Engineer: The target is the bacterial CRISPR-associated protein Cas2: MASSKIVSYDLCAPGKDYKDLIDFIKSYSVWARVTESTWIIGTDETCVSLRDKLKQYTDSNDRLFVAALTEEAAWYNVKCDTDYLRNNL

The starting binder is a nanobody, numbered sequentially rather than by an antibody scheme: QVQLVESGGGLVQAGGSLRLSCAASGSDSDFDFMGWYRQAPGKQRELVAAIVDGSSLLYADSVKGRFTISRDNAKNTVYLQMNSLKPGDTAVYYCNLQKEIDYAPLPYWGQGTQVTVSS

Predicted starting complex, target first:
């Protein structure tokens, strides 16, 4: 049973190609960009597995946070389509 | 109305090659994601290969060096060249094309094509 994960990051490295990180996130069939640095991803992977994959696209100064969602959420003025977000928590 | 037509599957002996095709019709705009998933009996569907944002190529570890994904933008067609096939590659292969709408994907899925690799 697939569950959704929230991903949050701080990306601080000058000259680092963050496009590869974003493209990796977009390789999942379920994702939404909630803010510039916060996404949801629908996946059966554990938080540890997803974090380890995301980490491949970061360096030692970057920060990552991954947690499983339990459907309850609230938002204000997010970037993504809110019906899509509601349907994929 | 977007429709996807997959082709190129079938039965092949181990070590052989197949080329899958997925052609989209009914869309007059580019796709932001073009990829292939596969699902073996009793297993979850897994990403095999993808072209993201027209430039980033991603492959599952199990197929790196053997499979090559490519596209023909003039025809909205994505291909998967599968070389050095192994029995473990046996699965139904699904084409998945996506457009990004409002910071989220709008996905289109093919019906699936069977690939069977005999030893």
């Amino acid at each position: 049973m697939a569950s959704s994960k929230i991903v949050s990051y701080d990306l601080c490295a000058p000259g680092k190609d963050y496009k590869d990180l974003i493209d990796f996130i977009k390789s999942y069939s379920v994702w939404a960009r909630v803010t510039e640095s916060t996404w949801i991803i629908g996946t059966d992977e554990t938080c540890v597995s997803l974090r380890d994959k995301l980490k491949q696209y970061t360096d030692s100064n970057d920060r990552l946070f991954v947690a499983a969602l339990t459907e309850e959420a609230a938002w204000y003025n997010v970037k993504c389509d809110t019906d899509y977000l509601r349907n994929n928590l | 109305q977007v429709q996807l037509v997959e082709s190129g599957g079938g039965l092949v002996q181990a070590g052989g090659s197949l080329r899958l095709s997925c052609a989209a019709s009914g869309s007059d705009s580019d796709f932001d994601f073009m990829g292939w998933y596969r699902q073996a009996p009793g297993k979850q569907r897994e990403l095999v290969a993808a072209i993201v944002d027209g430039s980033s190529l991603l492959y599952a570890d199990s197929v790196k060096g053997r499979f090559t994904i490519s596209r023909d933008n003039a025809k909205n067609t994505v291909y998967l060249q599968m070389n050095s096939l192994k029995p473990g590659d046996t699965a139904v292969y699904y084409c998945n094309l996506q457009k990004e709408i409002d910071y989220a994907p709008l996905p289109y899925w093919g019906q699936g094509t069977q690939v069977t690799v005999s030893s």

Where do they meet?

Analyst: The nanobody's CDR2 lies against a target helix bearing K19, D23, F24 and S27. Its CDR3 reaches K26, the strand from W31 to R33, the loop from K79 to D81, and Y84. All structures and binding outcomes here are computed predictions, not measurements. Each candidate is compared with the template, the best design so far.

Engineer: What's the binding verdict on V52A?

Analyst: Unfavorable: weaker predicted binding. In CDR2, alanine still touches target D23, as valine does. But binder S55 loses its hydrogen bond to target K19 and binder L58 leaves target F24, while binder F33 gains contact with target K26. Valine's bulk may help seat the loop.

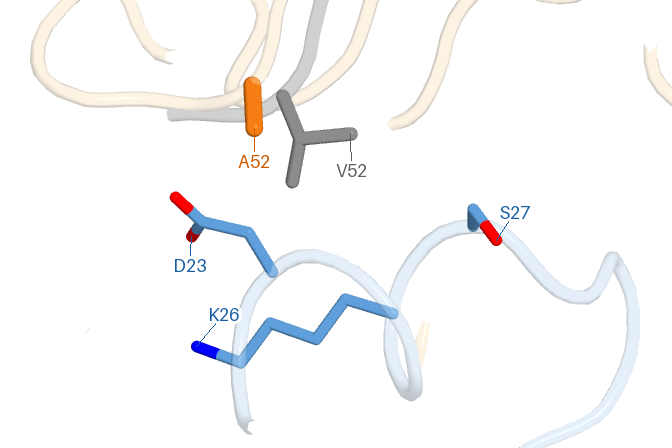
V52A near target D23, K26 and S27, with the old side chain gray, the new one orange and target residues blue. Throughout, dashed lines are the polar contacts of just the one model drawn; the text goes by what most predictions agree on, which may be fewer bonds.

Engineer: Suppose someone swaps in F33Y and A104G. Is that an upgrade?

Analyst: No, a large predicted downgrade, with no reliable placement on the target. In the template, F33 in CDR1 rests on target S27, and A104 in CDR3 on target A32 and Y84. The added hydroxyl might fit poorly, or glycine might loosen CDR3; the pair can't tell us which.

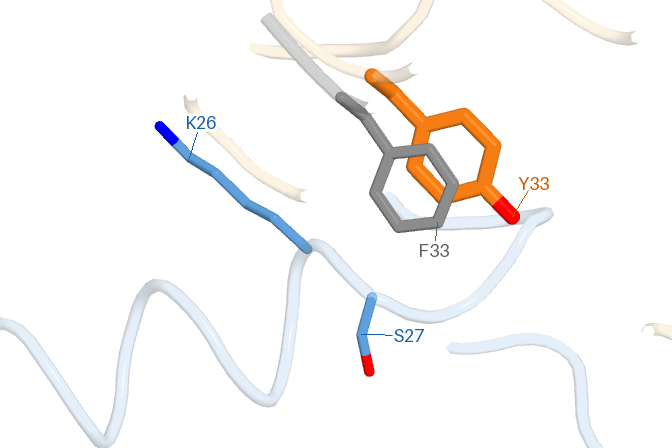
F33Y beside target K26 and S27.

Engineer: What happens if we go with S55N and P105W?

Analyst: Predicted binding gets much weaker, and the pose is uncertain. The template's S55 hydrogen-bonds to target K19, while its P105 lies against target W31 and Y84. Replacing a compact, rigid proline with tryptophan could disrupt that fit, though asparagine may contribute.

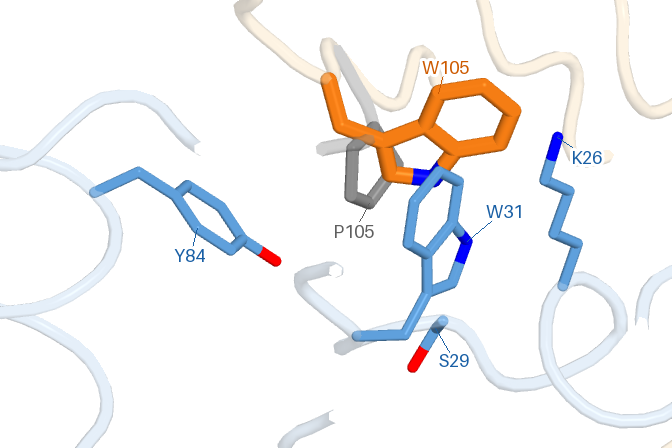
P105W, laid onto the earlier design's pose, with target K26, S29, W31 and Y84.

Engineer: Is binding enhanced by A104L with P105L?

Analyst: No, it's predicted to be greatly diminished, with no convincing complex. The original small residues fit against target W31, A32 and Y84. Leucines suit that hydrophobic surface chemically, so size or lost backbone rigidity is the likelier problem.

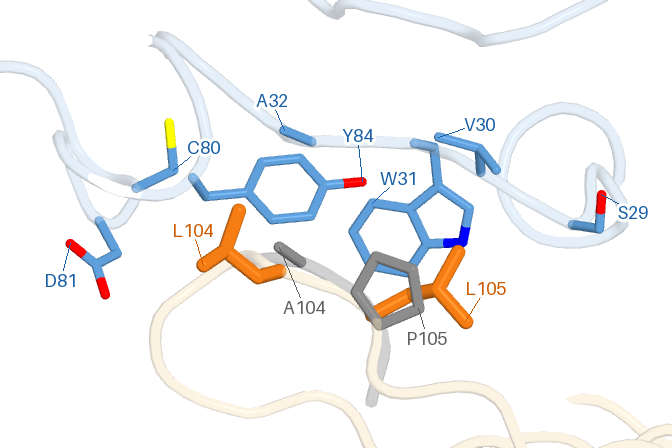
A104L and P105L near target W31, A32, D81 and Y84.

Engineer: Predict the effect of D53S and S55T on complex formation.

Analyst: It's predicted to be favored, and this becomes the template. Binder D53 has a salt bridge to target K19 but sits near the like charge of target D23. Serine gives up the bridge and hydrogen-bonds to D23 instead, while threonine at 55 keeps the bond to K19. Binder L58 gains contact with target S27, whose backbone loses a hydrogen bond from binder Y37. Relieving repulsion plausibly helps, but neither substitution is tested alone.

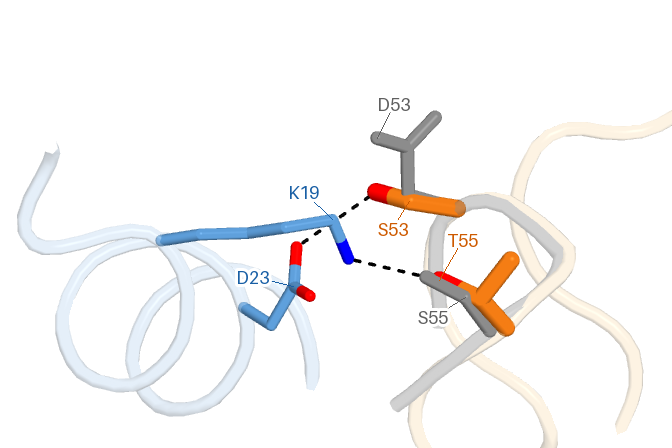
D53S and S55T with target K19 and D23.

Engineer: What's the verdict on A104L and P105K?

Analyst: Strongly unfavorable for predicted binding, with no dependable pose. Leucine again replaces the alanine against target A32 and Y84, and a flexible, charged lysine replaces the proline against target W31 and Y84. Crowding or a loosened loop could explain it.

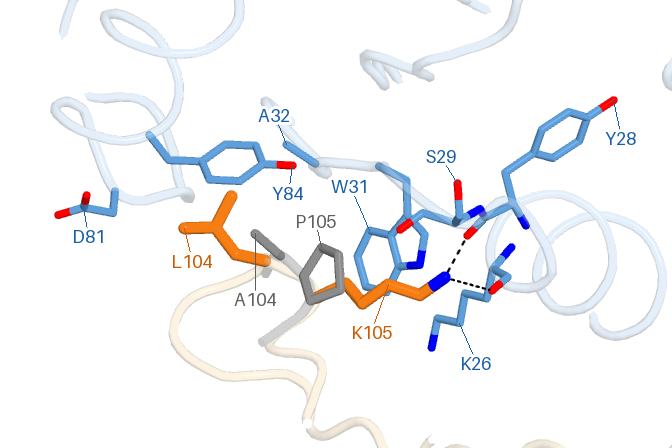
A104L and P105K near target W31, A32 and Y84.

Engineer: What's the binding verdict on V52Y with S53K?

Analyst: Unfavorable: far weaker predicted binding, and no trustworthy arrangement. The template's V52 touches target D23, K26 and S27, and its S53 hydrogen-bonds to D23. Tyrosine may be too large there. Lysine might pair with D23, but it could also repel target K19.

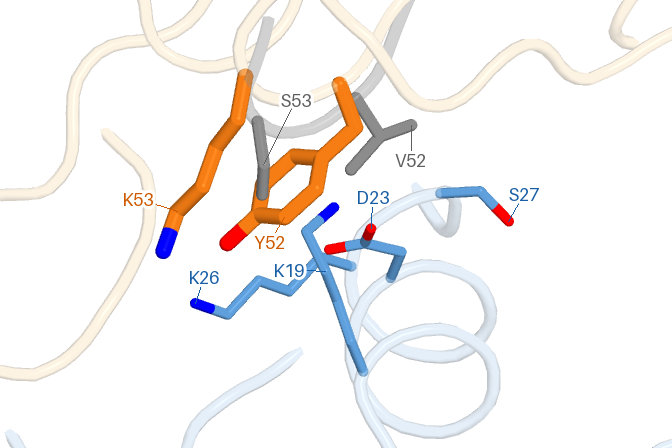
V52Y and S53K, laid onto the earlier design's pose, with target K19, D23, K26 and S27.

Engineer: Would swapping in T55A and Y103G be an upgrade?

Analyst: No, a steep predicted downgrade. Without a hydroxyl, binder residue 55 loses its hydrogen bond and only grazes target K19. In CDR3, glycine keeps the backbone hydrogen bond to target R33, but loses tyrosine's packing against target R33, K79 and C80 and its hydrogen bond to K79. Binder A104 also leaves target A32. Losses in either loop could matter.

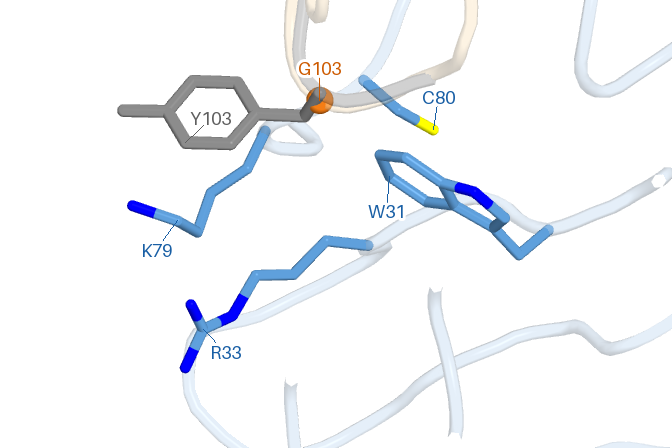
Y103G with target W31, R33, K79 and C80.

Engineer: What happens with S56M and A104V?

Analyst: Predicted binding improves greatly, making this the template. Binder S56 hydrogen-bonds to target K19 and D23; methionine trades those bonds for a broad contact with target D20, D23, F24 and Y57. Valine at 104 keeps target A32 and Y84 and also reaches D81. Binder L58 loses target S27. Both substitutions probably bury more nonpolar surface, though their shares are unknown.

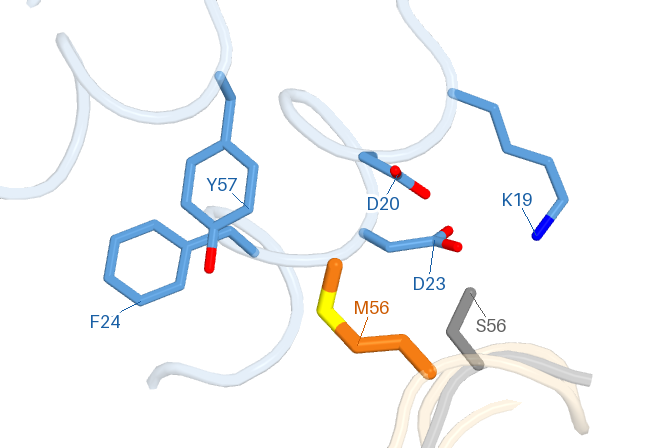
S56M with target K19, D20, D23, F24 and Y57.

Engineer: Is binding enhanced by Y103W with P105A?

Analyst: No, diminished in the prediction. Tryptophan keeps tyrosine's packing and backbone bond but lacks its hydrogen bond to target K79. Alanine still touches target W31 and gains a backbone hydrogen bond to it, yet loses proline's contact with target Y84. Binder V104 also slips off target D81. The new bond apparently doesn't compensate.

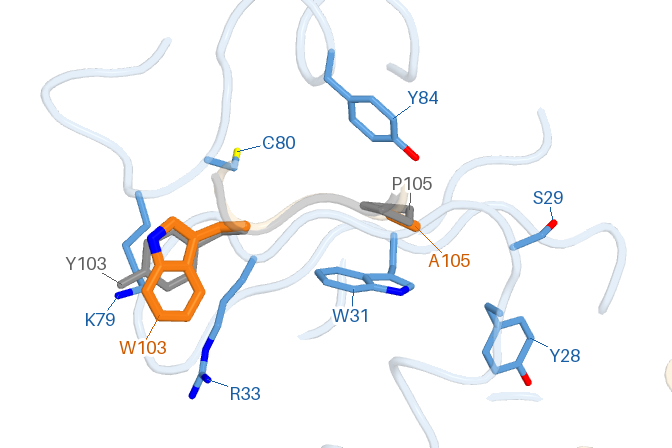
Y103W and P105A near target W31, R33, K79, C80 and Y84.

Engineer: Predict the outcome of Y103H.

Analyst: Complex formation is predicted to be about the same, so the template stays. Histidine keeps the backbone bond to target R33 and lies against target K79 and C80, without the R33 packing or the K79 hydrogen bond. That suggests tyrosine's hydroxyl is dispensable and a smaller ring can suffice.

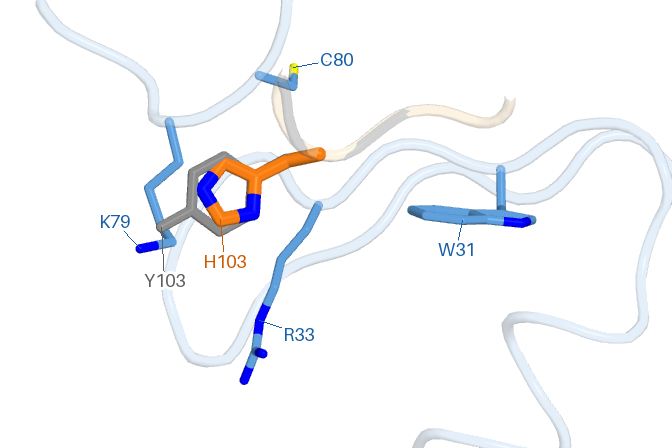
Y103H with target W31, R33, K79 and C80.

Engineer: What's the verdict on M56I and V104T?

Analyst: Unfavorable, with much weaker predicted binding. Isoleucine touches only target D23, losing methionine's hold on target D20, F24 and Y57. Threonine keeps target A32 and Y84 but loses D81. The shorter, branched isoleucine seems to lack reach, and threonine puts a polar group by a largely nonpolar patch. Either could be costly.

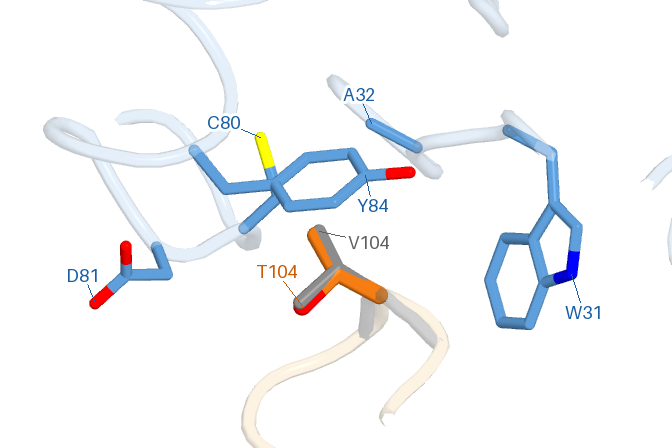
V104T with target W31, A32, C80, D81 and Y84.

Engineer: What's the binding verdict on M56S with D102G?

Analyst: Unfavorable: weaker binding is expected. Serine touches and hydrogen-bonds to target D23 but gives up D20, F24 and Y57, although binder L58 picks up F24. Glycine in CDR3 keeps the backbone bond to target D81 and removes a like charge near it. Losing methionine's packing is a plausible cause, as is glycine's flexibility.

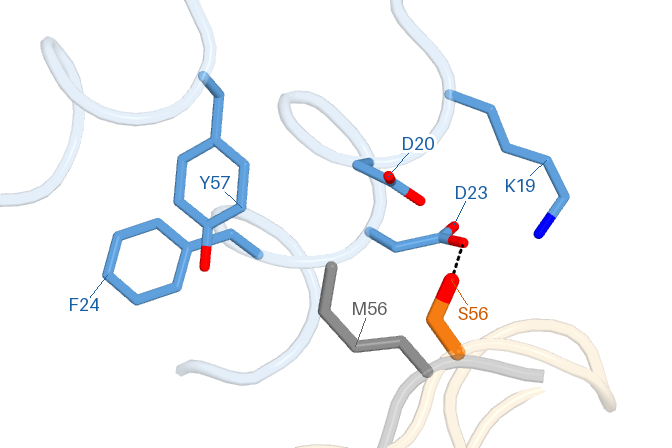
M56S with target K19, D20, D23, F24 and Y57.

Engineer: Suppose someone swaps in D102Q. Is that an upgrade?

Analyst: No, more of a wash in predicted binding, and it isn't kept. Glutamine preserves the backbone bond to target D81, rests against that residue and removes the like-charge pairing. That repulsion apparently costs little.

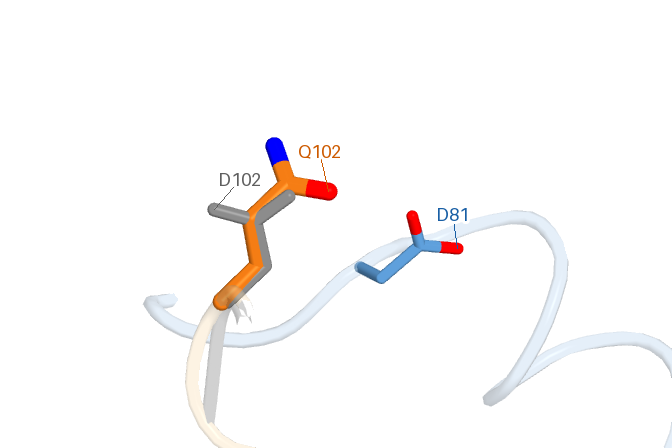
D102Q beside target D81.

Engineer: What happens if we go with Y103L and P105L?

Analyst: Predicted binding gets far weaker, and the nanobody has no credible placement. This removes both the aromatic ring against target R33, K79 and C80 and the proline against target W31 and Y84. Hydrophobicity alone seems a poor replacement for those shapes.

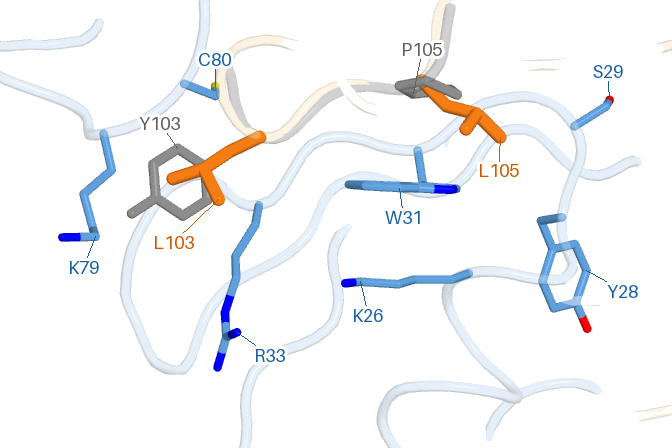
Y103L and P105L near target W31, R33, K79 and C80.

Engineer: Is binding enhanced by Q98R?

Analyst: Yes, enhanced in the prediction, and it becomes the template. In CDR3, glutamine only brushes target K26, Y28, S29 and W31. Arginine hydrogen-bonds to the backbone of K26 and Y28 and lies against S29. Its length and hydrogen-bond donors likely suit the carbonyls exposed where the target helix ends.

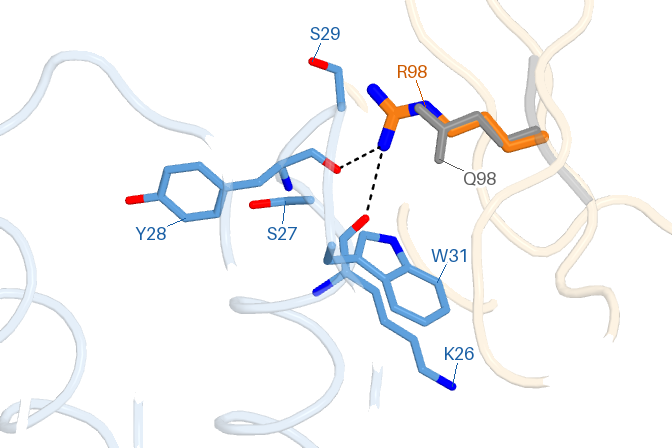
Q98R with target K26, S27, Y28, S29 and W31.

Engineer: Predict the outcome of D102Q on this template.

Analyst: It's predicted to leave complex formation essentially unaffected, so aspartate stays. Both residues touch target D81 and make the same backbone bond to it. Removing the charge again brings no clear benefit.

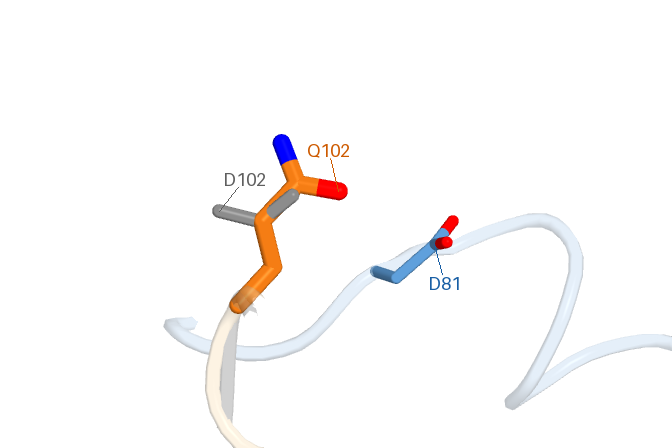
D102Q with target D81.

Engineer: Which design is best overall?

Analyst: The one carrying D53S, S55T, S56M, Q98R and A104V, predicted to bind far better than the start, with a confidently modelled interface: QVQLVESGGGLVQAGGSLRLSCAASGSDSDFDFMGWYRQAPGKQRELVAAIVSGTMLLYADSVKGRFTISRDNAKNTVYLQMNSLKPGDTAVYYCNLRKEIDYVPLPYWGQGTQVTVSS

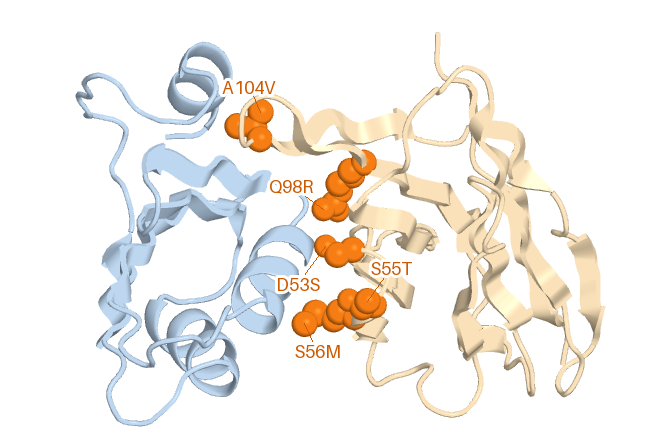
The whole final complex, target pale blue and binder pale orange, with side chains that differ from the start as orange spheres.

Engineer: So what does this target want from a binder?

Analyst: Along the target helix, the predictions favor valine at binder 52, small hydroxyl residues at 53 and 55 for target D23 and K19, and a long, flexible methionine at 56 reaching target F24 and Y57. Binder F33 rests on target S27 throughout the templates, though it is never changed alone.

In CDR3, they favor arginine at 98 for the target backbone, an aromatic ring at 103 against target K79 and C80, valine at 104 and proline at 105 against target W31, A32 and Y84. Binder E100, never varied, forms a salt bridge with target K26. Position 102 bonds through its backbone and accepts aspartate or glutamine.

They disfavor shrinking 52, shortening 56, removing the ring at 103, bulky residues at 52 or 104, and replacing P105. Apart from V52A, those warnings come from paired substitutions, so the blame on any single position is an inference.